# Editing a minibinder against a bacterial DUF1697 domain-containing protein

Target sequence: MSGKRDVFVALYRGINVGGNNPVKMEALRAMHAALGHEDVKSYVQSGNIVFGASGTDKSLEGAIAAAFEKEFGFPAKVMVRGAGDWKKIVAGNPYAEQAAADPKKVHVEVCHGAPDGKRIAALLEKTGGPEAFTIVGEMLYMHAPEGIGRSKFAAGLERACGVPATGRNWRTVEALQGIMEEMKSA

Starting binder: MTAEFDLDGKATAKVEMKKLDKDTALVTVLLTRKATGKTYLVAKRGKADEKEFIDILEGNKFEKALPKLR

Co-folded model of the target and the binder:
Amino acid sequence: MSGKRDVFVALYRGINVGGNNPVKMEALRAMHAALGHEDVKSYVQSGNIVFGASGTDKSLEGAIAAAFEKEFGFPAKVMVRGAGDWKKIVAGNPYAEQAAADPKKVHVEVCHGAPDGKRIAALLEKTGGPEAFTIVGEMLYMHAPEGIGRSKFAAGLERACGVPATGRNWRTVEALQGIMEEMKSA
Amino acid sequence: MTAEFDLDGKATAKVEMKKLDKDTALVTVLLTRKATGKTYLVAKRGKADEKEFIDILEGNKFEKALPKLR
């Protein structure tokens, strides 16, 4: 019996992409509810689930991954972050001015472990574009002045991280913070 | 080209410039804040000229290309 219920976001990678790995958000929300997660909400179809629970990021990731594979028949690529850590991710954005101008041109990778800065710099060199990135701990922030969709650097970035990683644009990052903050105050 | 700077005893900066073409280079900076040990790895394109390298050595120019330490 804990008054220590916290708010978390689960970020799924590679679901509902181009008809591959279809996962209905209703089913995904139901899975989270069956795990005992509270107030389960999804944001868009890319697999952003905000929920209340007790536990650590890693324990929740483990339980979610096991339930996901049992329910959907393939392994989940999921990252969990608590609301406090998400707030720090937002506050730490070195491209805040660029994000204010156009949040879809700023991108983050949420990682399991520190991304490989040498590989990522080599990718930027190879692709030759005007992008910039900053790595802090297990987070990568990136600014694509020409847009994420046109960026060859952005297209290779997740793999170049060298650790499990999932990317989101800044508009999604801010929307998730808003949902998490609303859930905390309810 | 590479260089290392001490930023007023508060941080160190290791800077690498690798030429991409006649006008541009990939500028990579590893900042380490001494108080916390926290590191920031920043990379972007910059001008590929001797003045830019000299400005980096003097600590003036890369601050505009880098996130704030705070």
């Amino acid at each position: 019996m804990s008054g220590k219920r916290d708010v978390f976001v689960a970020l799924y990678r590679g679901i509902n992409v181009g008809g591959n790995n279809p996962v209905k958000m209703e089913a995904l929300r139901a899975m989270h509810a069956a795990l005992g997660h509270e107030d389960v909400k999804s944001y868009v179809q890319s697999g952003n689930i905000v929920f209340g629970a007790s536990g650590t990021d890693k324990s929740l990731e483990g339980a979610i991954a096991a339930a996901f594979e049992k329910e959907f028949g393939f392994p989940a690529k999921v990252m969990v972050r608590g609301a406090g850590d998400w707030k720090k991710i937002v506050a730490g954005n070195p491209y805040a001015e660029q994000a204010a101008a156009d949040p879809k041109k700023v991108h983050v990778e949420v990682c399991h472990g520190a991304p490989d800065g040498k590989r990522i710099a080599a990718l930027l060199e190879k692709t030759g574009g005007p992008e910039a990135f900053t790595i802090v701990g297990e987070m990568l922030y990136m600014h694509a002045p020409e847009g994420i969709g046109r960026s060859k650097f952005a297209a290779g970035l997740e793999r170049a991280c060298g650790v499990p990683a999932t990317g989101r644009n800044w508009r999604t990052v801010e929307a998730l913070q808003g949902i998490m903050e609303e859930m905390k105050s309810a | 080209m590479t260089a290392e700077f001490d930023l007023d005893g508060k941080a160190t900066a290791k800077v690498e410039m690798k030429k991409l073409d006649k006008d541009t280079a990939l500028v990579t900076v590893l900042l380490t804040r001494k108080a916390t040990g926290k590191t920031y790895l920043v990379a972007k394109r910059g001008k590929a000229d001797e003045k830019e390298f000299i400005d980096i050595l003097e600590g003036n120019k890369f601050e505009k290309a880098l996130p704030k330490l705070r």

All structures and binding changes described here were predicted by computation, not measured.

## Trial 1: K18Y and L26F

In the starting design, the first template, binder K18 formed a salt bridge with target E125, and binder L26 lay against target L124 and E125. The model said that these edits greatly weakened the interface, so the template stayed. No reliable binding arrangement emerged. Tyrosine removed the positive charge and phenylalanine may have crowded the target helix, but their effects were not separated.

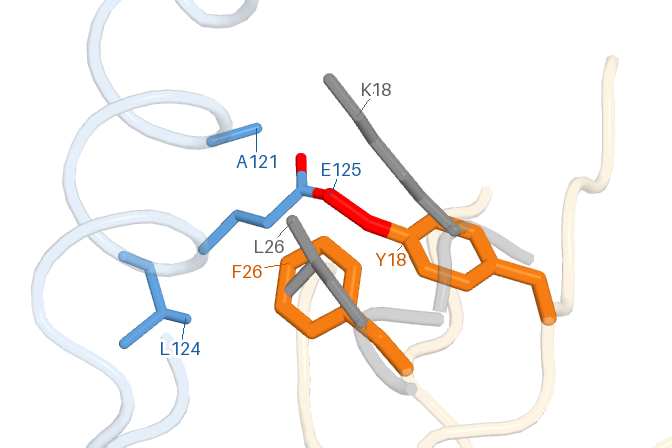
K18Y and L26F near target A121, L124 and E125, with old side chains gray, new ones orange and target residues blue. Throughout, dashed lines are the polar contacts of just the one model drawn; the description keeps to bonds found in a majority of the models.

## Trial 2: K18R

This edit changed only the lysine paired with target E125. Following K18R, predicted binding was reduced, and lysine was kept. The variant could not be placed with confidence. Since arginine is also positive, the shape of the side chain probably mattered as well as its charge.

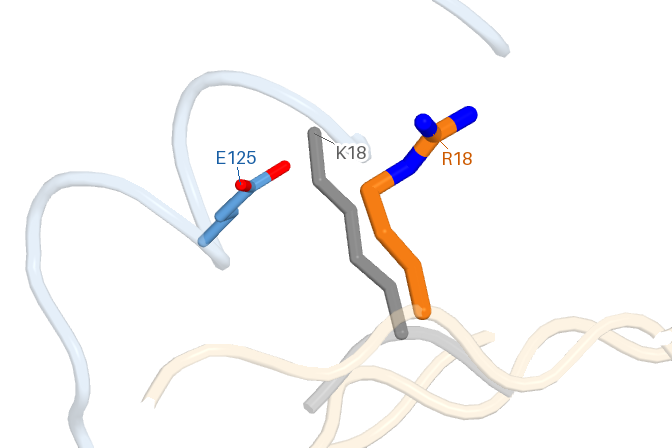
K18R beside target E125.

## Trial 3: L41V

Binder L41, on strand 4, touched target G117 and I135 and shared a backbone hydrogen bond with the latter. Introduced into the binder, L41V severely compromised predicted affinity and was dropped. The new contacts were uncertain. Valine suits strands and can make the same backbone bond, so its shorter reach was a likelier problem.

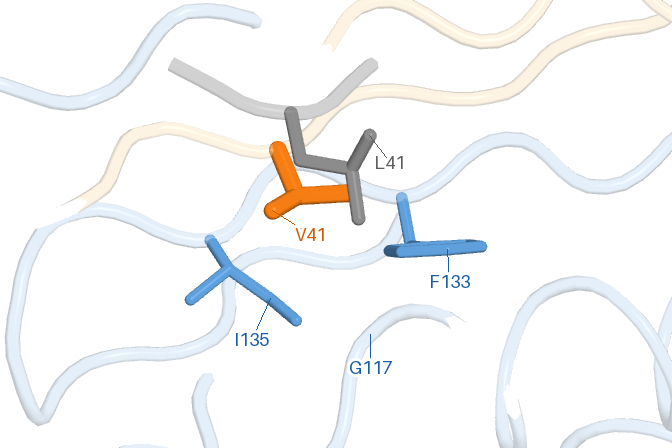
L41V with target G117, F133 and I135.

## Trial 4: K18N, T39Y, K44M and P67L

Binder K18 paired with target E125, while binder T39 grazed target I135 and V136. Binder K44 and P67 rested on target A132 and P94, respectively. The model indicated a much weaker interface, and the set was discarded. It found no convincing complex. Losing the salt bridge was one plausible cause among several.

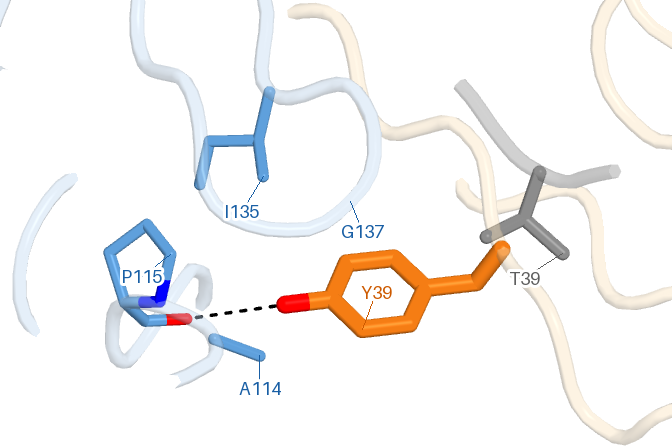
T39Y near target A114, P115, I135 and G137.

## Trial 5: T28W and P67T

Binder T28, on strand 3, only brushed target A121, and binder P67 sat against target P94. Following these edits, predicted binding fell sharply, and neither was kept. The binder's placement was unresolved. Tryptophan may have been too large beside the target helix, or losing proline may have loosened the binder's tail.

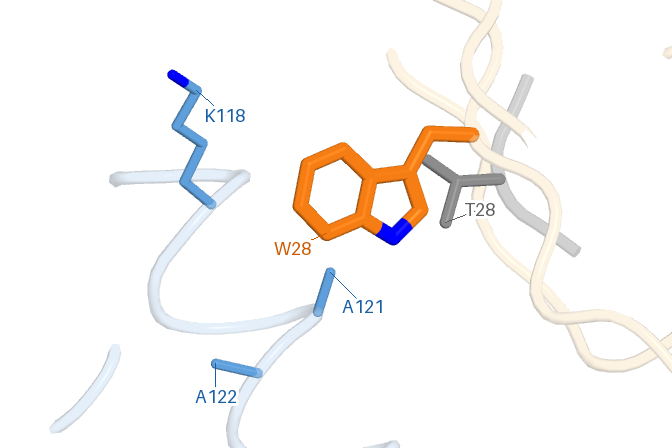
T28W near target K118, A121 and A122.

## Trial 6: V42I

Binder V42, on strand 4, leaned on target T134. Once introduced, V42I improved predicted affinity, and this variant became the template. Isoleucine touched the same threonine, while binder R45 lost contact with target G129. Isoleucine retains valine's strand-friendly branching and adds a carbon, which perhaps gave a closer fit, although no new partner explained the gain.

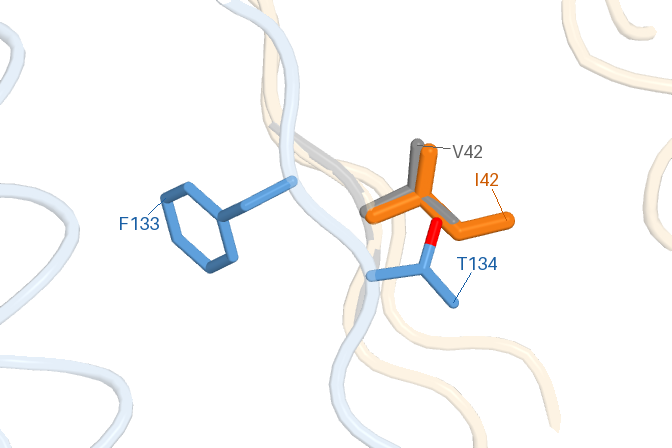
V42I with target F133 and T134.

## Trial 7: D8K and T39K

Binder D8 lay in a loop with no lasting target contact, and binder T39 skimmed target I135, V136 and G137. The model said that the interface remained about as strong, so the template did not change. Binder K8 still had no steady partner and K39 stayed peripheral, which probably explained why the added positive charge mattered little.

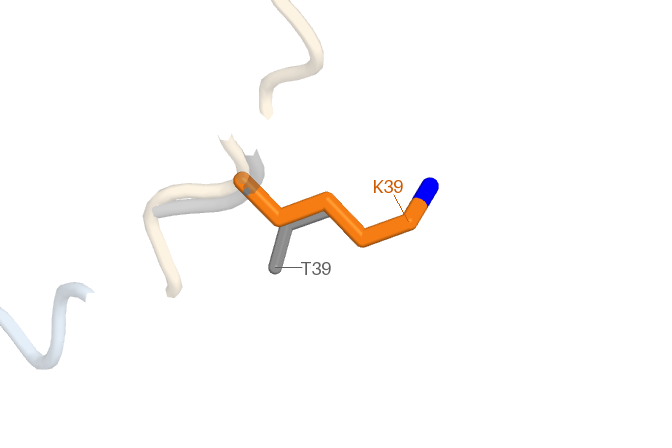
T39K, with no target residue close enough to be drawn.

## Trial 8: L26E, Y40H, I42M and A65I

Binder L26 touched target L124, binder Y40 covered target T134 and V136, and binder I42 also met that threonine. Binder A65 had no steady partner. Following the edits, computed binding was greatly reduced, and all were rejected. No dependable complex was obtained. Glutamate beside target L124 and the acidic E125 was a reasonable suspect, as was disturbed packing along strand 4.

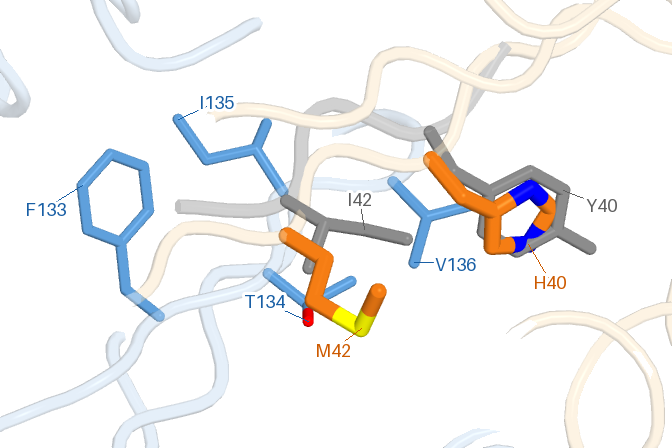
Y40H and I42M laid onto the earlier design's pose, with target F133, T134, I135 and V136.

## Trial 9: R45H

Binder R45 lay against G128 in a target loop and hydrogen-bonded to its backbone. Placed in the binder, R45H gave a far lower predicted affinity, so arginine stayed. The new geometry was uncertain. Histidine, shorter and mostly neutral, probably could not reproduce arginine's reach to that backbone.

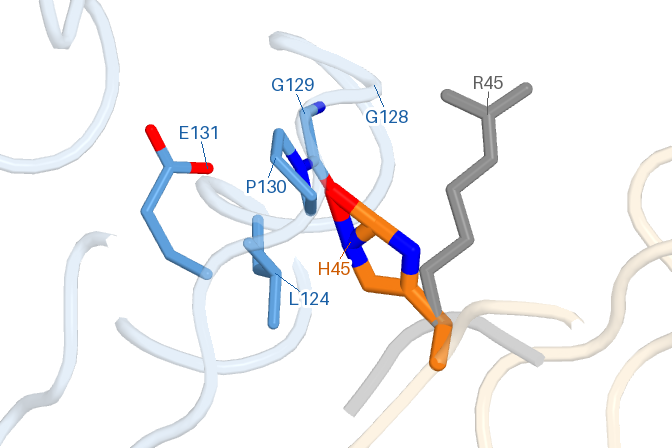
R45H near target L124, G128, G129, P130 and E131.

## Trial 10: L41S

In this template, binder L41 contacted target G117, F133 and I135. According to the model, L41S weakened the interface greatly, and leucine was retained. There was no trustworthy arrangement to inspect. As with valine, the result suggested that this patch needed a larger nonpolar side chain.

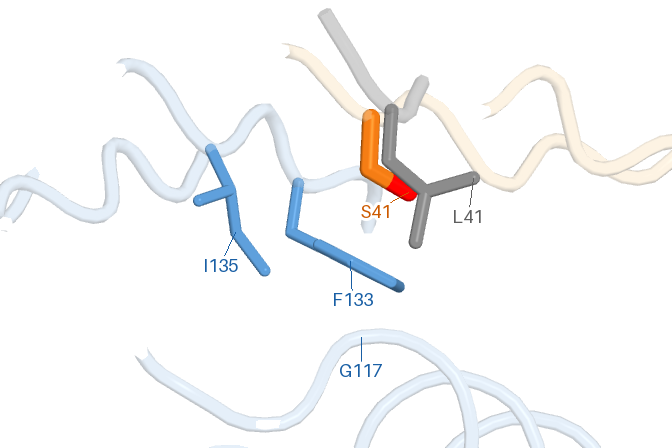
L41S with target G117, F133 and I135.

## Trial 11: A43M

Binder A43 touched target F133, and their backbones were hydrogen-bonded. Following A43M, predicted binding was essentially unaltered, and the template kept alanine.

Methionine preserved those interactions and reached target A121 and L124. Meanwhile, binder L26 shifted from target L124 to E125, binder L20 left target E125, and binder R45 gained a hydrogen bond to the backbone of target G129. The gains and losses may have cancelled, with methionine taking over surface that a neighbor had already covered.

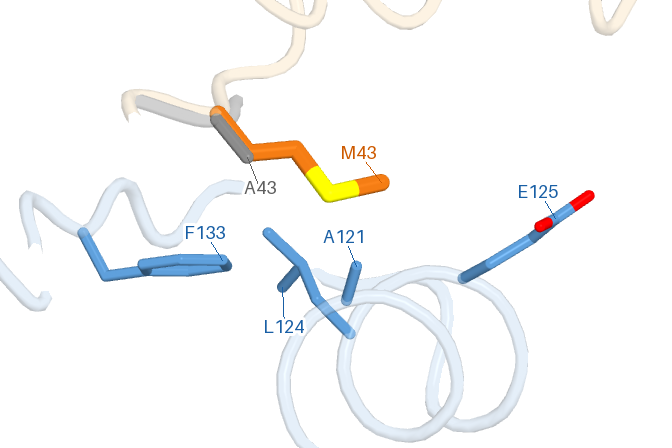
A43M with target A121, L124, E125 and F133.

## Trial 12: L26I and G46V

Binder L26, on strand 3, rested on target L124, while binder G46, on strand 4, had no stable target contact. Introduced together, the edits improved predicted affinity and entered the template.

Binder I26 reached both L124 and E125 of the target, whereas binder V46 still had no steady partner. Binder R45 shifted its packing from target G128 to G129 and P130, and binder K68 gained a salt bridge with target E97. Both new residues branch next to the backbone and favor strands, so they may have steadied the sheet. Neither was tested alone.

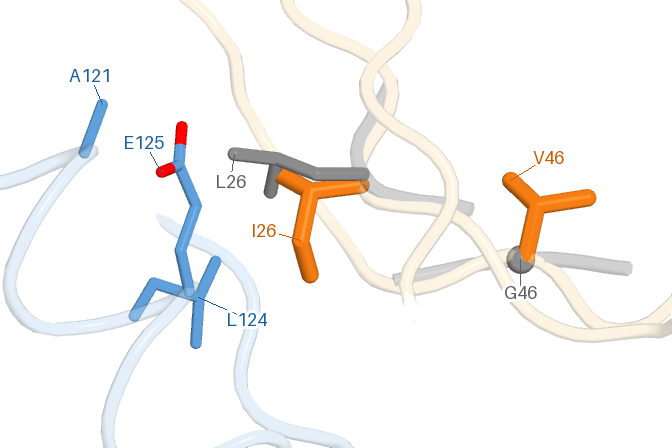
L26I and G46V, with target A121, L124 and E125.

## Trial 13: T39Y, L41A, P67I and R70L

Binder T39 grazed target I135 through G137, and binder L41 met target G117 and I135. In the tail, binder P67 touched target P94 and Y95, while binder R70 contacted target A91 and G92 and hydrogen-bonded to the backbone of target N93. The model reported a far weaker interface, and the template stood. It could not settle on a placement. Shortening L41 was a likely contributor, given the valine and serine results.

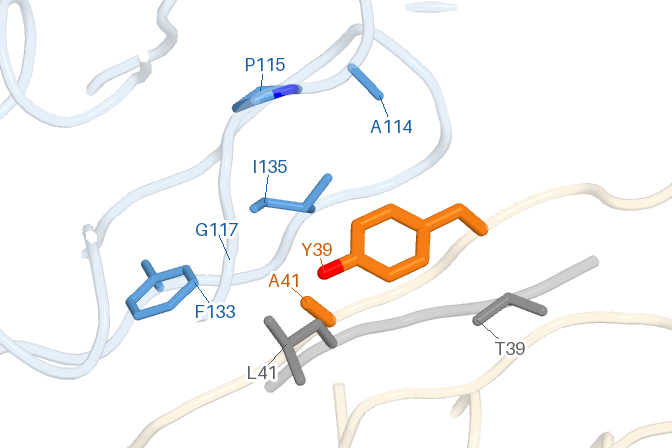
L41A and T39Y near target A114, P115, G117, F133 and I135.

## Trial 14: D21S, D23N, N60G and R70K

Of these binder residues, only R70 consistently touched the target, at A91, G92 and N93. Following the edits, predicted binding was enhanced, and all four were carried forward.

Binder K70 lay against target G92 and N93 without arginine's hydrogen bond, and binder L20 picked up target G128. These contacts did not clearly explain the gain. Removing two negative charges or easing a loop with glycine may have helped.

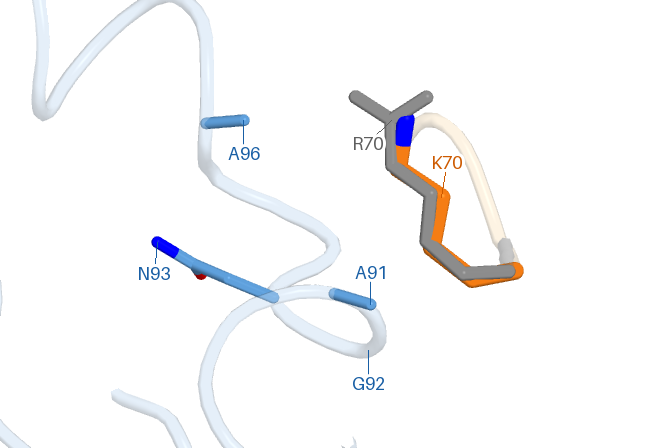
R70K near target A91, G92, N93 and A96.

## Trial 15: L20Y, I42G, R45L and K70W

Binder L20 touched target G128, binder I42 met target T134, binder R45 held the target loop from G128 to P130, and binder K70 met target G92 and N93. In combination, the edits badly compromised predicted affinity and were dropped.

Binder Y20 moved to target E125, and binder L45 touched target G128 without a hydrogen bond. Binder G42 and W70 made only glancing contacts, and K18, K38 and L41 each lost some packing. Glycine probably loosened strand 4, while leucine's side chain could not donate a hydrogen bond to the loop.

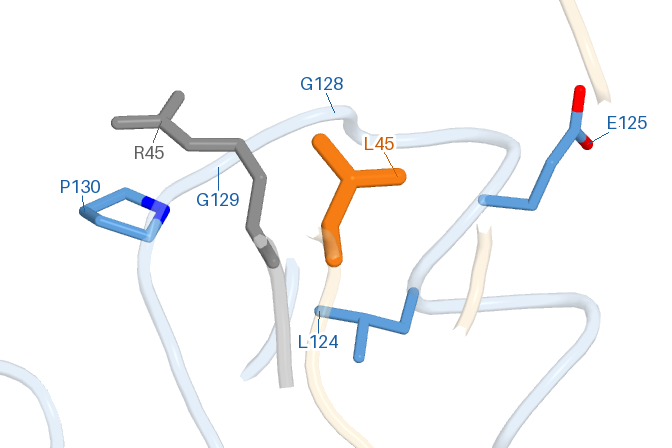
R45L near target L124, E125, G128, G129 and P130.

## Trial 16: E50A

Binder E50 sat in helix 1 with no persistent target contact. The model said that E50A weakened the interface substantially, so glutamate stayed. Alanine had no steady partner either, and binder L20 lost target G128. That hardly explained so large a drop, although glutamate may have supported the binder's own fold.

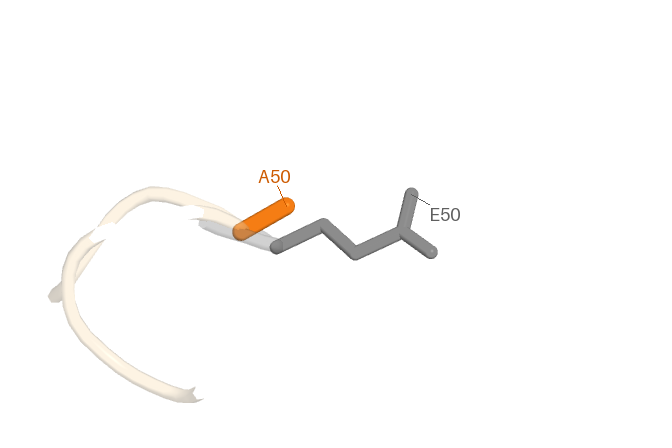
E50A, with no target residue near enough to be drawn.

## Trial 17: L41A, I42L, A43R and K68M

Binder L41, I42 and A43 ran along target I135, T134 and F133, and binder K68 paired with target E97. Following these edits, predicted binding was much reduced, and none was adopted. The bound geometry remained unclear. Lost leucine packing, a bulky charge beside target F133 and removal of the salt bridge could each have contributed.

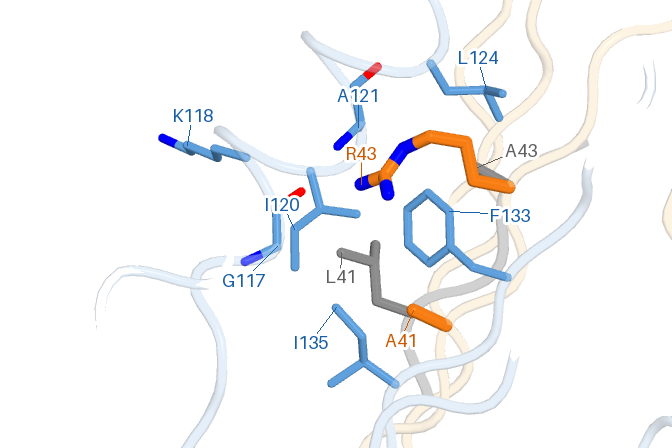
L41A and A43R laid onto the earlier design's pose, with target G117, K118, I120, A121, L124, F133 and I135.

## Trial 18: L41F and P67V

Binder L41 contacted target G117, F133 and I135, and binder P67 lay on target P94 and Y95. Introduced into the binder, the pair lowered predicted affinity and was not kept.

Both positions retained their partners, and binder F41 also reached target K118. Binder R45 traded packing at target P130 for G128 and gained a hydrogen bond to the backbone of target E125. Binder L20 and K70 lost target G128 and G92, respectively. The larger ring or a more flexible tail may have shifted the fit.

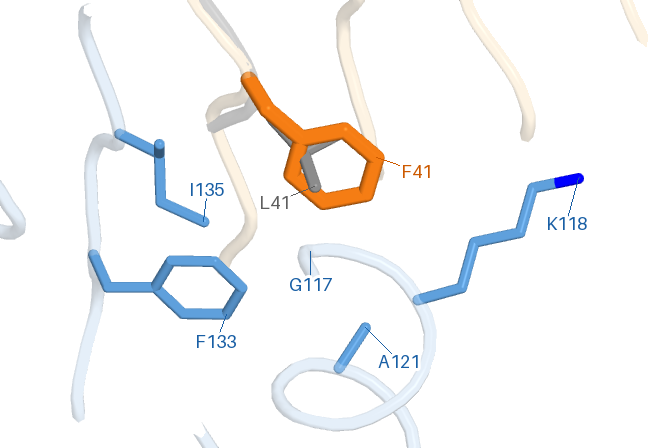
L41F with target G117, K118, A121, F133 and I135.

## The final design and what the predictions favored

The best design came from trial 14 and carried D21S, D23N, L26I, V42I, G46V, N60G and R70K. It was predicted to bind far better than the start, with a confidently modelled interface.

Final binder: MTAEFDLDGKATAKVEMKKLSKNTAIVTVLLTRKATGKTYLIAKRVKADEKEFIDILEGGKFEKALPKLK

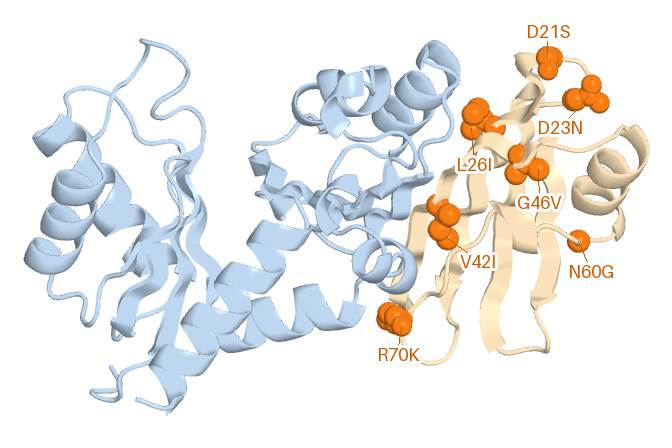
The final complex, with the target pale blue, the binder pale orange and side chains that differ from the start as orange spheres.

The predictions favored a binder strand paired with target F133 through I135 by the backbones of binder residues 41 and 43. Along it, they preferred leucine at 41 and isoleucine at 42, and accepted alanine or methionine at 43. Binder K38, Y40 and K44 extended the packing, though none was tested alone.

Around that strand, they favored binder K18 for a salt bridge to target E125 and binder R45 for a hydrogen bond to the backbone of target G128. Strand-friendly I26 and V46 helped the binder as a pair. In the tail, binder P67, K68 and K70 met target P94, E97 and N93, respectively, although their individual importance remained unresolved.

The changes to avoid, by these predictions, were shrinking binder L41, swapping K18 even for arginine, shortening R45 to histidine, and replacing E50 with alanine despite its lack of steady target contact.